# Mutations in a nanobody modelled against a Serendipita BTB domain-containing protein

Target, a BTB domain-containing protein from Serendipita: MSVDEYTIIADQDRFVITKDQLLSDPGNYFATYFLGDFEEAKSGAKELILHKEPLIIRLIQAHLRGYDVIPIPDSIVPSYMTKDGATQNLLKDAQYFGLTMLEDKIIAHLESQEVDPLPKATRSYKLAVSWE

Starting nanobody: QVQLQESGGGLVQAGGSLRLSCAASGRYESINAMGWFRQAPGKEREFVATVDRIFGRTVYADFVKGRFTLSRDNAKNMVYLQMNSLKPEDTAVYYCGAFRGFVPRGGPEDVDYWGQGTQVTVSS

Co-folded model of the target and the binder:
């Protein structure tokens, strides 16, 4: 059993993740950074400062701890962001950080919503152009 | 979604060299590692080399023994495999593979996107 803990810091919020939690979504950026996936080198760092929205890091932490974070609860979405926007932001960051299990869960969720006629990308709606 | 295009294969005599190229296009923002696999007739597809996007870590199969060098041009989303001192046993179809993770897991079953392959033939 590992007692090693690693901390992600976003906007002074601290998110502690254990070694086993880092490895739960294999091949991710955080596992590579903290555990030294290099054959020749290992990182000695215990902290990583990120310039990312703390909500995103909190959701990633929960995912690595084994919780289902999709759909994103309304109560934690910032007032300036929609739930759909938060979901798309998490998808982009899951891809950027190589969290492939999280990415798959988000894509599956988005596909399960296709029964509603979402505006298709190929059906551009020009009515919004007058907004600005 | 992601398309991989290989080039550079061909016929070469033993001891010769070839340089393979693979370009990623489409929605490649989810690709965090790229590399090469090969498949000889009647054999399973086997790992050759990979490199990750951020750390630049290269991993080579044991049979490479310094004969091949993998490099990546992140600005162009390309990887190159320089193959030197080629042997007849290097004859195979070489496939570009891309991974969404930073560290490939196991063999070909962990590859997320494949190219169509390019033939390399090494004659005596």
């Amino acid at each position: 059993m590992s007692v090693d803990e690693y901390t992600i810091i976003a906007d002074q919020d601290r998110f502690v993740i254990t070694k086993d939690q880092l490895l739960s979504d294999p091949g991710n950026y955080f596992a590579t950074y903290f555990l030294g996936d290099f054959e020749e080198a290992k990182s000695g760092a215990k902290e990583l400062i990120l310039h990312k929205e703390p909500l995103i890091i909190r959701l990633i932490q929960a995912h690595l701890r084994g919780y289902d974070v999709i759909p994103i609860p309304d109560s934690i979405v910032p007032s300036y962001m929609t739930k759909d926007g938060a979901t798309q932001n998490l998808l982009k960051d899951a891809q950027y950080f190589g969290l492939t299990m999280l990415e798959d869960k988000i894509i599956a969720h988005l596909e399960s919503q296709e029964v509603d006629p979402l505006p298709k990308a190929t059906r551009s709606y020009k009515l919004a152009v007058s907004w600005e | 979604q992601v398309q991989l295009q290989e080039s550079g294969g061909g016929l070469v005599q033993a001891g010769g060299s070839l340089r393979l190229s693979c370009a990623a296009s489409g929605r490649y923002e989810s690709i965090n590692a790229m590399g090469w696999f090969r498949q000889a007739p009647g054999k399973e597809r086997e790992f050759v080399a990979t490199v990750d996007r951020i750390f630049g870590r290269t991993v080579y199969a044991d049979f490479v023994k310094g004969r091949f060098t993998l490099s990546r041009d992140n600005a162009k989303n390309m990887v190159y495999l320089q193959m030197n001192s080629l042997k007849p046993e290097d004859t195979a179809v070489y496939y570009c593979g891309a991974f969404r993770g930073f560290v490939p897991r196991g063999g070909p079953e962990d590859v997320d996107y494949w190219g169509q392959g390019t033939q390399v033939t090494v004659s005596s």

The site comprised the target's helical residues Tyr29, Thr32, Tyr33, Glu40, Gln95, Tyr96, Phe97, Thr100, Glu103 and Asp104, and its loop residues Gly27, Asn28, Phe38 and Gly98. Residues were numbered sequentially along each chain, without an antibody numbering scheme.

Nothing was measured in a laboratory: all structures and effects were computed. Each step was compared with the parent, the best design up to that point.

## Arginine 57 to lysine

The binder's Arg57, in CDR2, lay against target Phe38. The predicted effect of lysine was neutral, and the parent was kept. Lys57 made the same contact, probably because both side chains offer a long hydrocarbon stem to the ring.

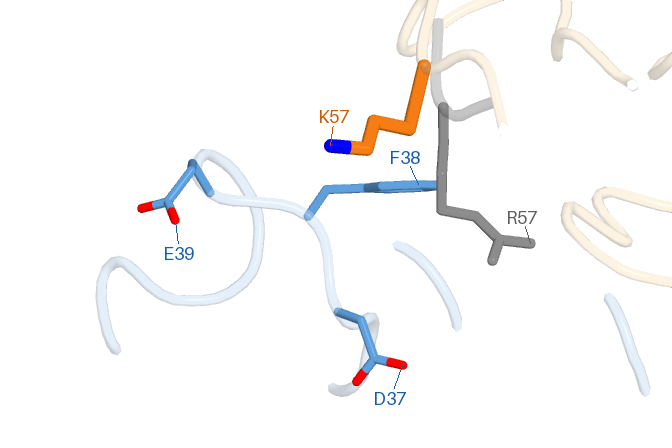
Arginine 57 to lysine near target Asp37, Phe38 and Glu39, with the old side chain gray, the new one orange and target residues blue. Dashes in these pictures mark polar contacts in a single prediction; the description keeps to bonds found in a majority of the models.

## Aspartate 52 to leucine, arginine 53 to phenylalanine, arginine 57 to lysine and phenylalanine 102 to tyrosine

In CDR2, Asp52 had no lasting contact, Arg53 touched target Tyr96 and hydrogen-bonded to its backbone, and Arg57 met target Phe38. In CDR3, Phe102 shared a backbone hydrogen bond with target Gly27 and rested on target Tyr29, Phe97 and Gly98. Together, the mutations were expected to enhance affinity, and this design became the parent.

Leu52 and the unchanged Val59 joined Lys57 on target Phe38, and Lys57 formed a salt bridge with target Glu40. Phe53 lost contact. Tyr102 kept its predecessor's interactions, hydrogen-bonded to the target's Tyr96 backbone, and engaged target Thr32 through packing and a bond from its own backbone. Better burial of Phe38 and the added polar contacts may both have helped, but no single mutation could be credited.

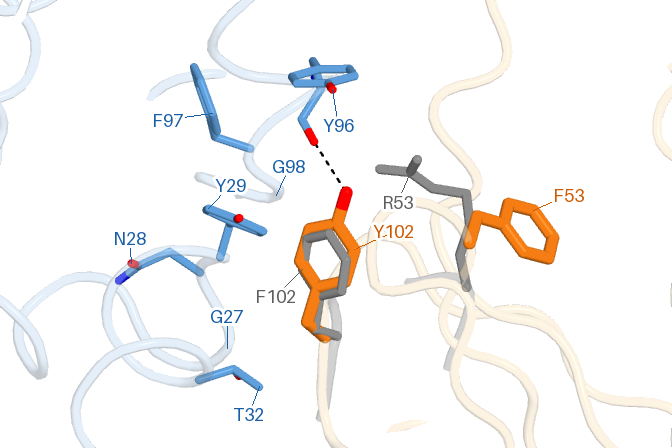
Phenylalanine 102 to tyrosine and arginine 53 to phenylalanine, with target Gly27, Tyr29, Thr32, Tyr96 and Phe97.

## Arginine 100 to leucine

Arg100, in the binder's CDR3, leaned on target Thr100 and formed salt bridges with target Glu103 and Asp104. The predicted effect was strongly negative, so the parent stood. The variant could not be placed reliably, plausibly because leucine offered no charge to the acidic pair.

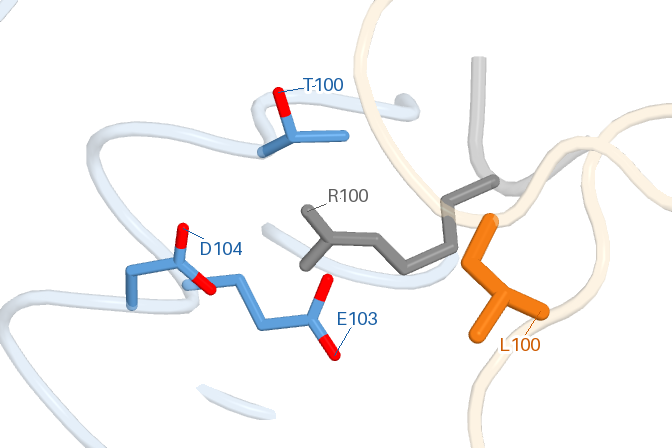
Arginine 100 to leucine, overlaid on the parent's pose, with target Thr100, Glu103 and Asp104.

## Phenylalanine 55 to isoleucine

Phe55, in CDR2, nestled among target Tyr29, Thr32, Tyr33 and Phe38. Isoleucine was expected to reduce affinity sharply and was discarded. The binder moved, and Ile55 had no stable contact. A shorter side chain branching next to the backbone may have fitted this aromatic patch poorly.

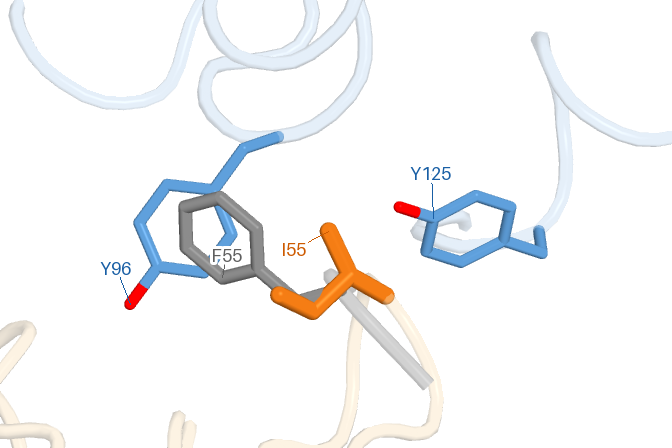
Phenylalanine 55 to isoleucine, with the parent overlaid on the new pose, near target Tyr96 and Tyr125.

## Tyrosine 102 to arginine

The binder's Tyr102 sat against target Tyr29, Thr32, Phe97 and Gly98, hydrogen-bonding to target Gly27, Thr32 and Tyr96. Arginine had a large negative predicted effect and was not retained. No dependable binding mode emerged, suggesting that this largely uncharged pocket accommodated a ring better than a flexible cation.

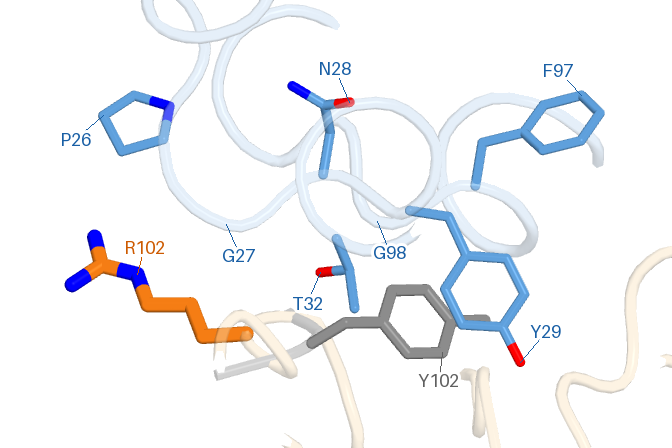
Tyrosine 102 to arginine, with target Gly27, Tyr29, Thr32, Phe97 and Gly98.

## Serine 30 to phenylalanine, isoleucine 54 to phenylalanine, arginine 100 to glycine and glycine 101 to asparagine

Ser30, in CDR1, touched target Gln95, and Ile54 touched target Tyr29 and Tyr96. Arg100 paired with target Glu103 and Asp104, while Gly101 grazed target Gly27, Gly98 and Thr100. The set was expected to reduce affinity greatly and was dropped. Its placement was uncertain. Losing Arg100 might have sufficed, as the leucine variant suggested, but the contributions could not be separated.

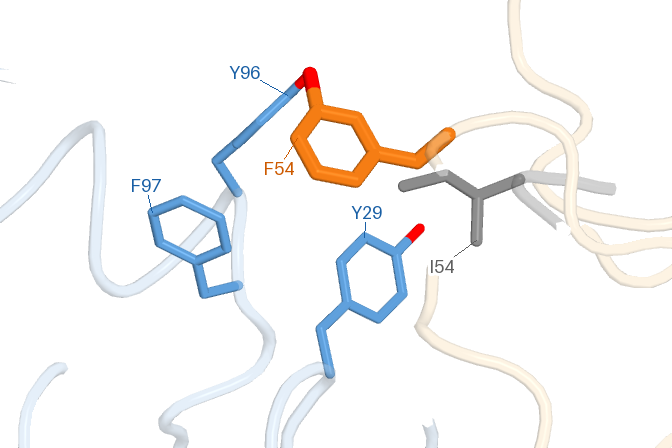
Isoleucine 54 to phenylalanine, with target Tyr29, Tyr96 and Phe97.

## Proline 104 to glycine

Pro104, in CDR3, only brushed target Thr32. The predicted effect of glycine was strongly negative, and proline stayed. The variant had no reliable pose. So slight a contact did not explain this, although glycine may have made the loop too flexible.

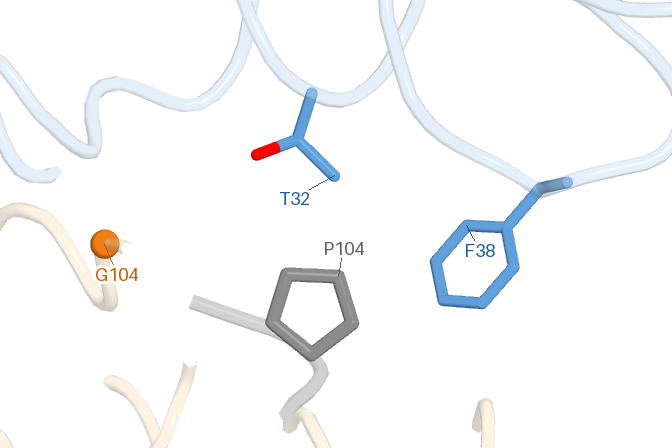
Proline 104 to glycine, overlaid on the parent's pose, with target Thr32 and Phe38.

## Phenylalanine 55 to methionine

The binder's Phe55 contacted target Tyr29, Thr32, Tyr33 and Phe38. With methionine the predicted effect was positive, and the variant became the parent. The binder repositioned, and Met55 held Tyr29, Thr32 and Tyr33 while releasing Phe38. Its unbranched, sulfur-containing chain may have adapted to the rings more readily than rigid phenylalanine or branched isoleucine.

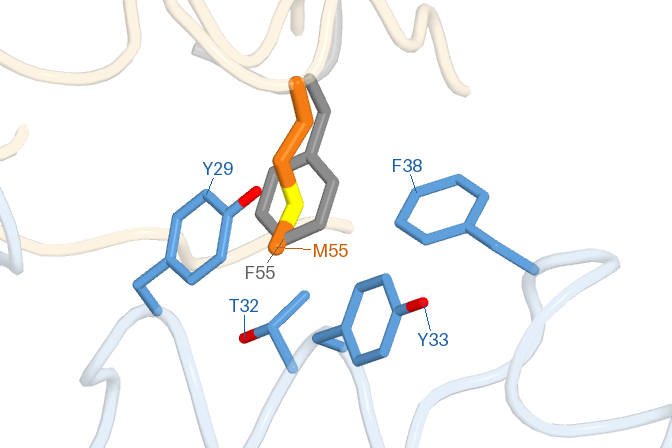
Phenylalanine 55 to methionine, with target Tyr29, Thr32, Tyr33 and Phe38.

## Valine 103 to alanine

Val103, in CDR3, made marginal contact with target Gly27. Alanine was expected to reduce affinity and was set aside. Ala103 still skimmed Gly27, the pose changed, and the binder's Tyr102 gained a contact with target Asn28. These contacts did not account for the decline; valine may have supported the loop's shape.

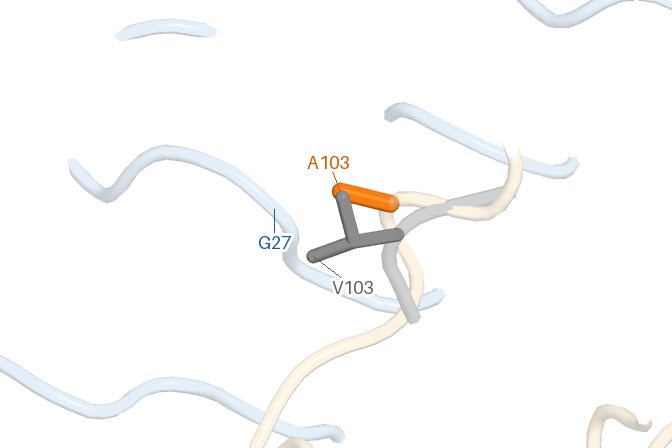
Valine 103 to alanine, with target Gly27.

## Isoleucine 54 to methionine

In this parent, the binder's Ile54 rested on target Tyr96. Methionine left expected affinity about the same and was not adopted. In an altered pose, Met54 reached target Tyr29 and Phe97 as well as Tyr96. Either hydrophobic side chain apparently served here.

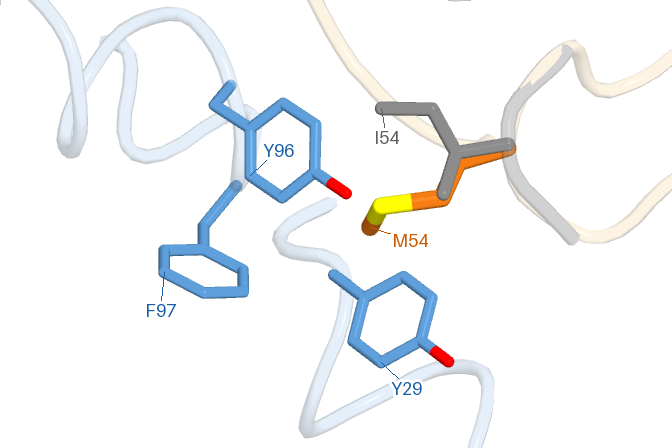
Isoleucine 54 to methionine, with target Tyr29, Tyr96 and Phe97.

## Alanine 33 to threonine

Ala33, in CDR1, had no persistent contact with the target. Threonine was expected to enhance affinity and was carried into a new parent. The binder's Thr33 also stayed clear of the target, but the pose shifted. Any benefit was presumably indirect, perhaps through the positioning of neighbouring loops.

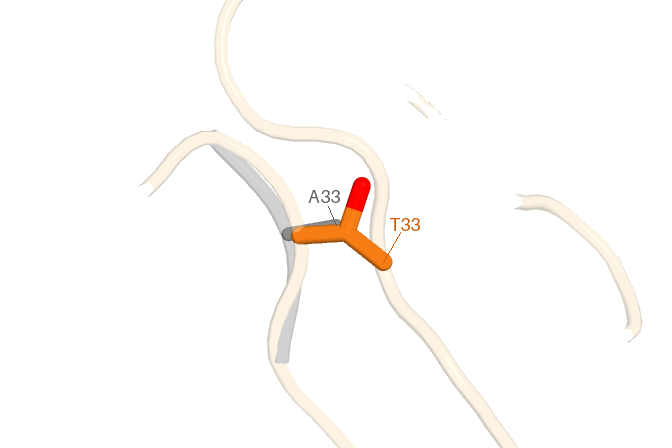
Alanine 33 to threonine, with no target residue close enough to be drawn.

## Tyrosine 102 to serine

The binder's Tyr102 still occupied the pocket at target Tyr29, Thr32, Phe97 and Gly98. The predicted effect of serine was negative, leaving the parent in place. Ser102 kept the backbone's hydrogen bonds to target Gly27 and Thr32 but lost the packing and the bond to target Tyr96.

Elsewhere, Ile54 gained target Phe97, Met55 traded target Thr32 for Phe38, and Ser30 lost a hydrogen bond to target Glu103. Backbone bonds alone seemed unable to compensate for the missing ring.

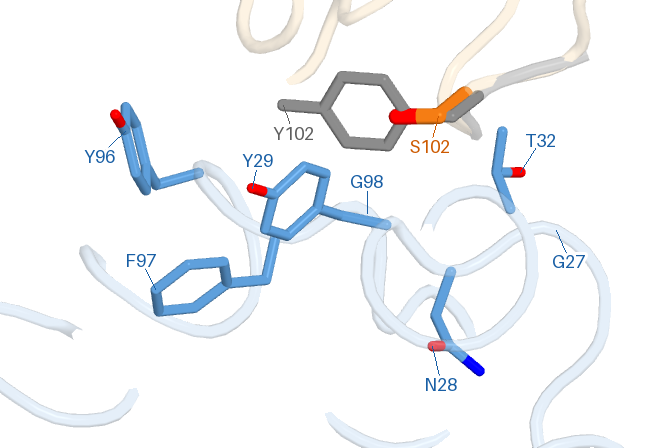
Tyrosine 102 to serine, with target Gly27, Tyr29, Thr32, Tyr96 and Phe97.

## Asparagine 32 to arginine, valine 59 to alanine, arginine 100 to phenylalanine and tyrosine 102 to phenylalanine

The binder's Asn32 hydrogen-bonded to the backbone of target Gln95, and Val59 touched target Phe38. Arg100 bound the target's acidic pair and Thr100 backbone, while Tyr102 filled its pocket. A steep reduction in affinity was expected, and none of these mutations was kept. No trustworthy pose was found. Removing the charge at 100 was again a plausible cause, though it was not isolated.

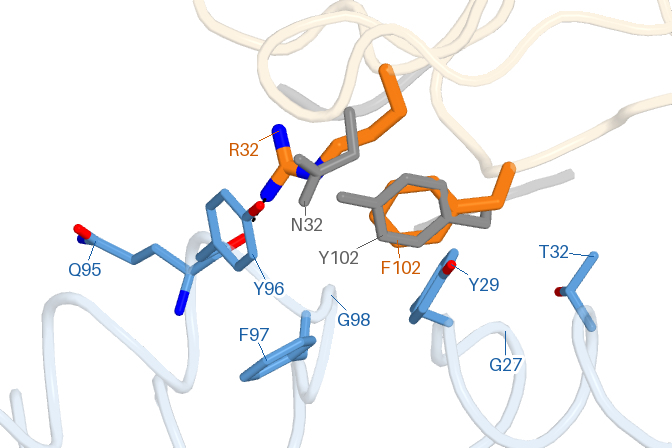
Tyrosine 102 to phenylalanine and asparagine 32 to arginine, with target Tyr29, Thr32, Gln95, Tyr96 and Phe97.

## Proline 104 to asparagine

The binder's Pro104 now lay against target Thr32 and Phe38. Asparagine had essentially no predicted effect, and the parent was retained. Asn104 touched only Phe38, and Arg100 lost its bond to the target's Thr100 backbone. Proline thus appeared replaceable, and the result with glycine, on an earlier parent, may have reflected that residue's unusual flexibility.

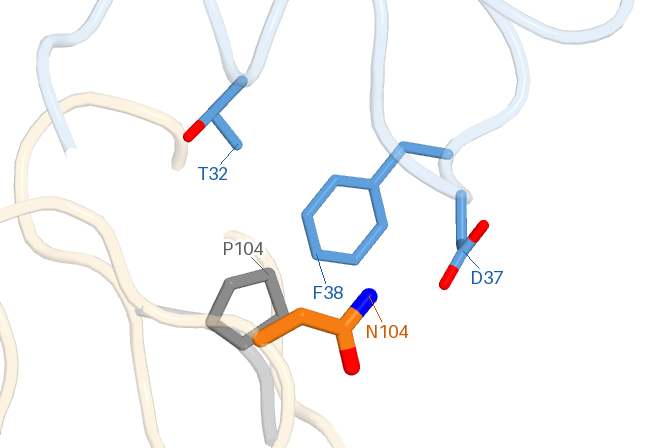
Proline 104 to asparagine, with target Thr32, Asp37 and Phe38.

## Glutamate 29 to phenylalanine

Glu29, in CDR1, scarcely reached target Gln95. The predicted effect was neutral, so glutamate remained. In a shifted pose, Phe29 met target Glu103 and Ile107, while Ser30 gained packing on target Gln95 and a bond from its backbone to Glu103. These additions, perhaps because they were peripheral, brought no clear advantage.

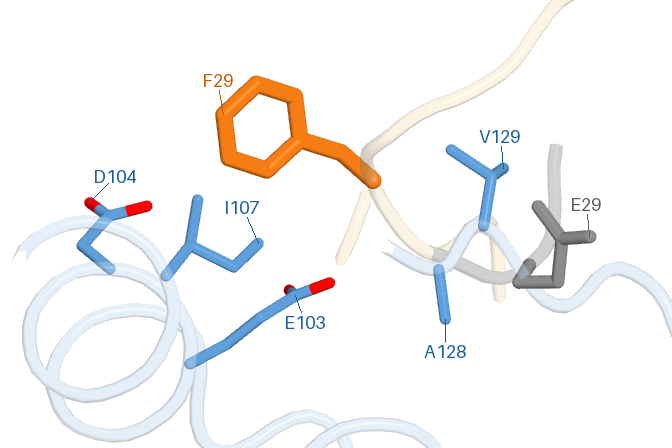
Glutamate 29 to phenylalanine, with the parent overlaid on the new pose, near target Glu103, Asp104 and Ile107.

## Arginine 100 to tyrosine

The binder's Arg100 packed against target Thr100, hydrogen-bonded to its backbone and bridged to target Glu103 and Asp104. Tyrosine was expected to reduce affinity severely and was rejected. Tyr100 made no lasting contact. Although Ile54 gained target Phe97, Met55 lost target Tyr33 and Tyr102 lost its bond to target Thr32. Like leucine, tyrosine lacked the charge that probably anchored this end of the interface.

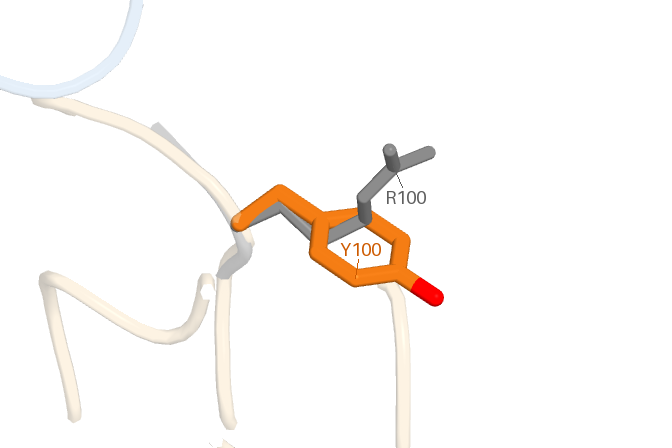
Arginine 100 to tyrosine, with the parent overlaid on the new pose and no target residue close enough to be drawn.

## Glycine 101 to tyrosine

Gly101, in CDR3, lightly touched target Gly27, Gly98 and Thr100. For tyrosine the predicted effect was strongly negative, and glycine was kept. Tyr101 pressed on target Gly27 and Thr100, and Met55 exchanged target Tyr33 for Phe38. Hydrogen bonds from Ser30 to target Glu103 and from Arg100 to target Thr100 disappeared. The ring likely crowded a close approach between the chains.

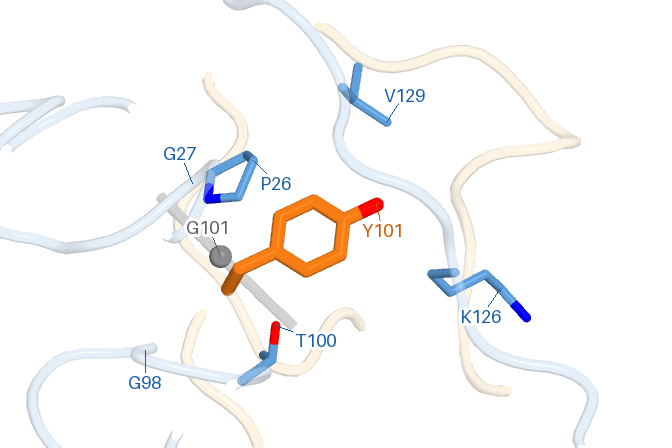
Glycine 101 to tyrosine, with target Pro26, Gly27, Gly98 and Thr100.

## Methionine 55 to isoleucine

The binder's Met55 lay on target Tyr29, Thr32 and Tyr33. Expected affinity was greatly reduced with isoleucine, and the parent was unchanged. Ile55 kept Tyr29 and Thr32 but missed Tyr33. Tyr102 also lost its hold on target Thr32, and Arg100 its bond to the target's Thr100 backbone. As before, isoleucine's shorter reach and branching were the likely problem.

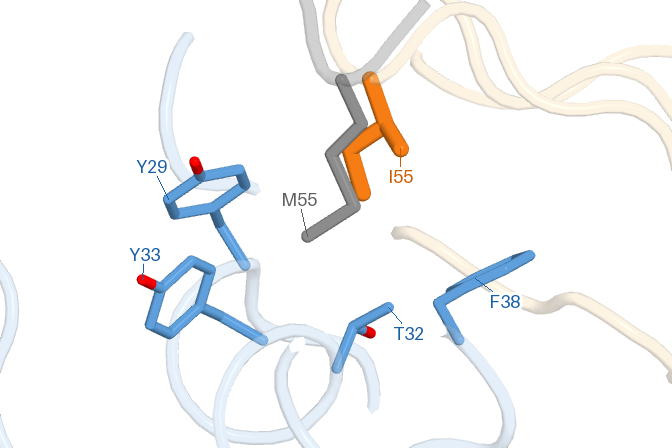
Methionine 55 to isoleucine, with target Tyr29, Thr32, Tyr33 and Phe38.

## Final design and target preferences

The best design overall: QVQLQESGGGLVQAGGSLRLSCAASGRYESINTMGWFRQAPGKEREFVATVLFIMGKTVYADFVKGRFTLSRDNAKNMVYLQMNSLKPEDTAVYYCGAFRGYVPRGGPEDVDYWGQGTQVTVSS

It carried Thr33, Leu52, Phe53, Met55, Lys57 and Tyr102. Its interface was modelled with confidence, and it was expected to bind much more strongly than the starting nanobody.

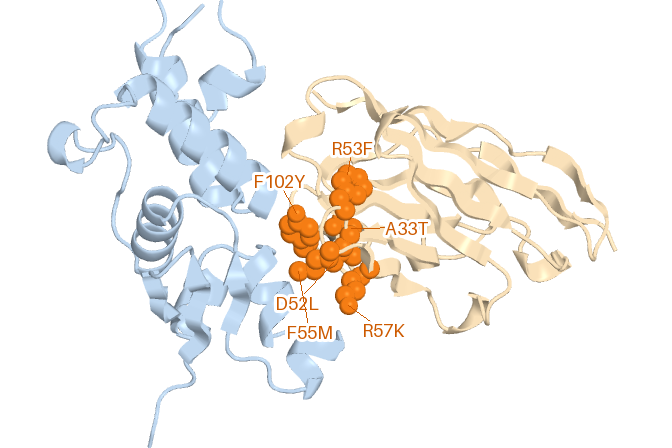
The final complex, with the target pale blue, the binder pale orange and side chains that differ from the start as orange spheres.

The predictions favored an interface built on binder positions 100, 102 and 55. Position 100 called for arginine, facing target Glu103 and Asp104. Position 102 suited an aromatic ring against target Tyr29, Phe97 and Gly98, with tyrosine also bonding to the target's Tyr96 backbone. At 55, methionine best fitted target Tyr29, Thr32 and Tyr33.

In support, the binder's Leu52, Lys57 and Val59 covered target Phe38, with Lys57 also pairing with target Glu40. Binder Ser30 and Asn32 hydrogen-bonded to target Glu103 and the Gln95 backbone, respectively. Threonine was favored at binder position 33 despite making no contact, and positions 29, 54 and 104 tolerated some change.

The predictions argued against uncharged residues at binder position 100, arginine or serine at 102, isoleucine at 55, a bulky ring at 101, alanine at 103 and glycine at 104. Extra contacts alone did not ensure higher predicted affinity, particularly when they came at the expense of the central ones.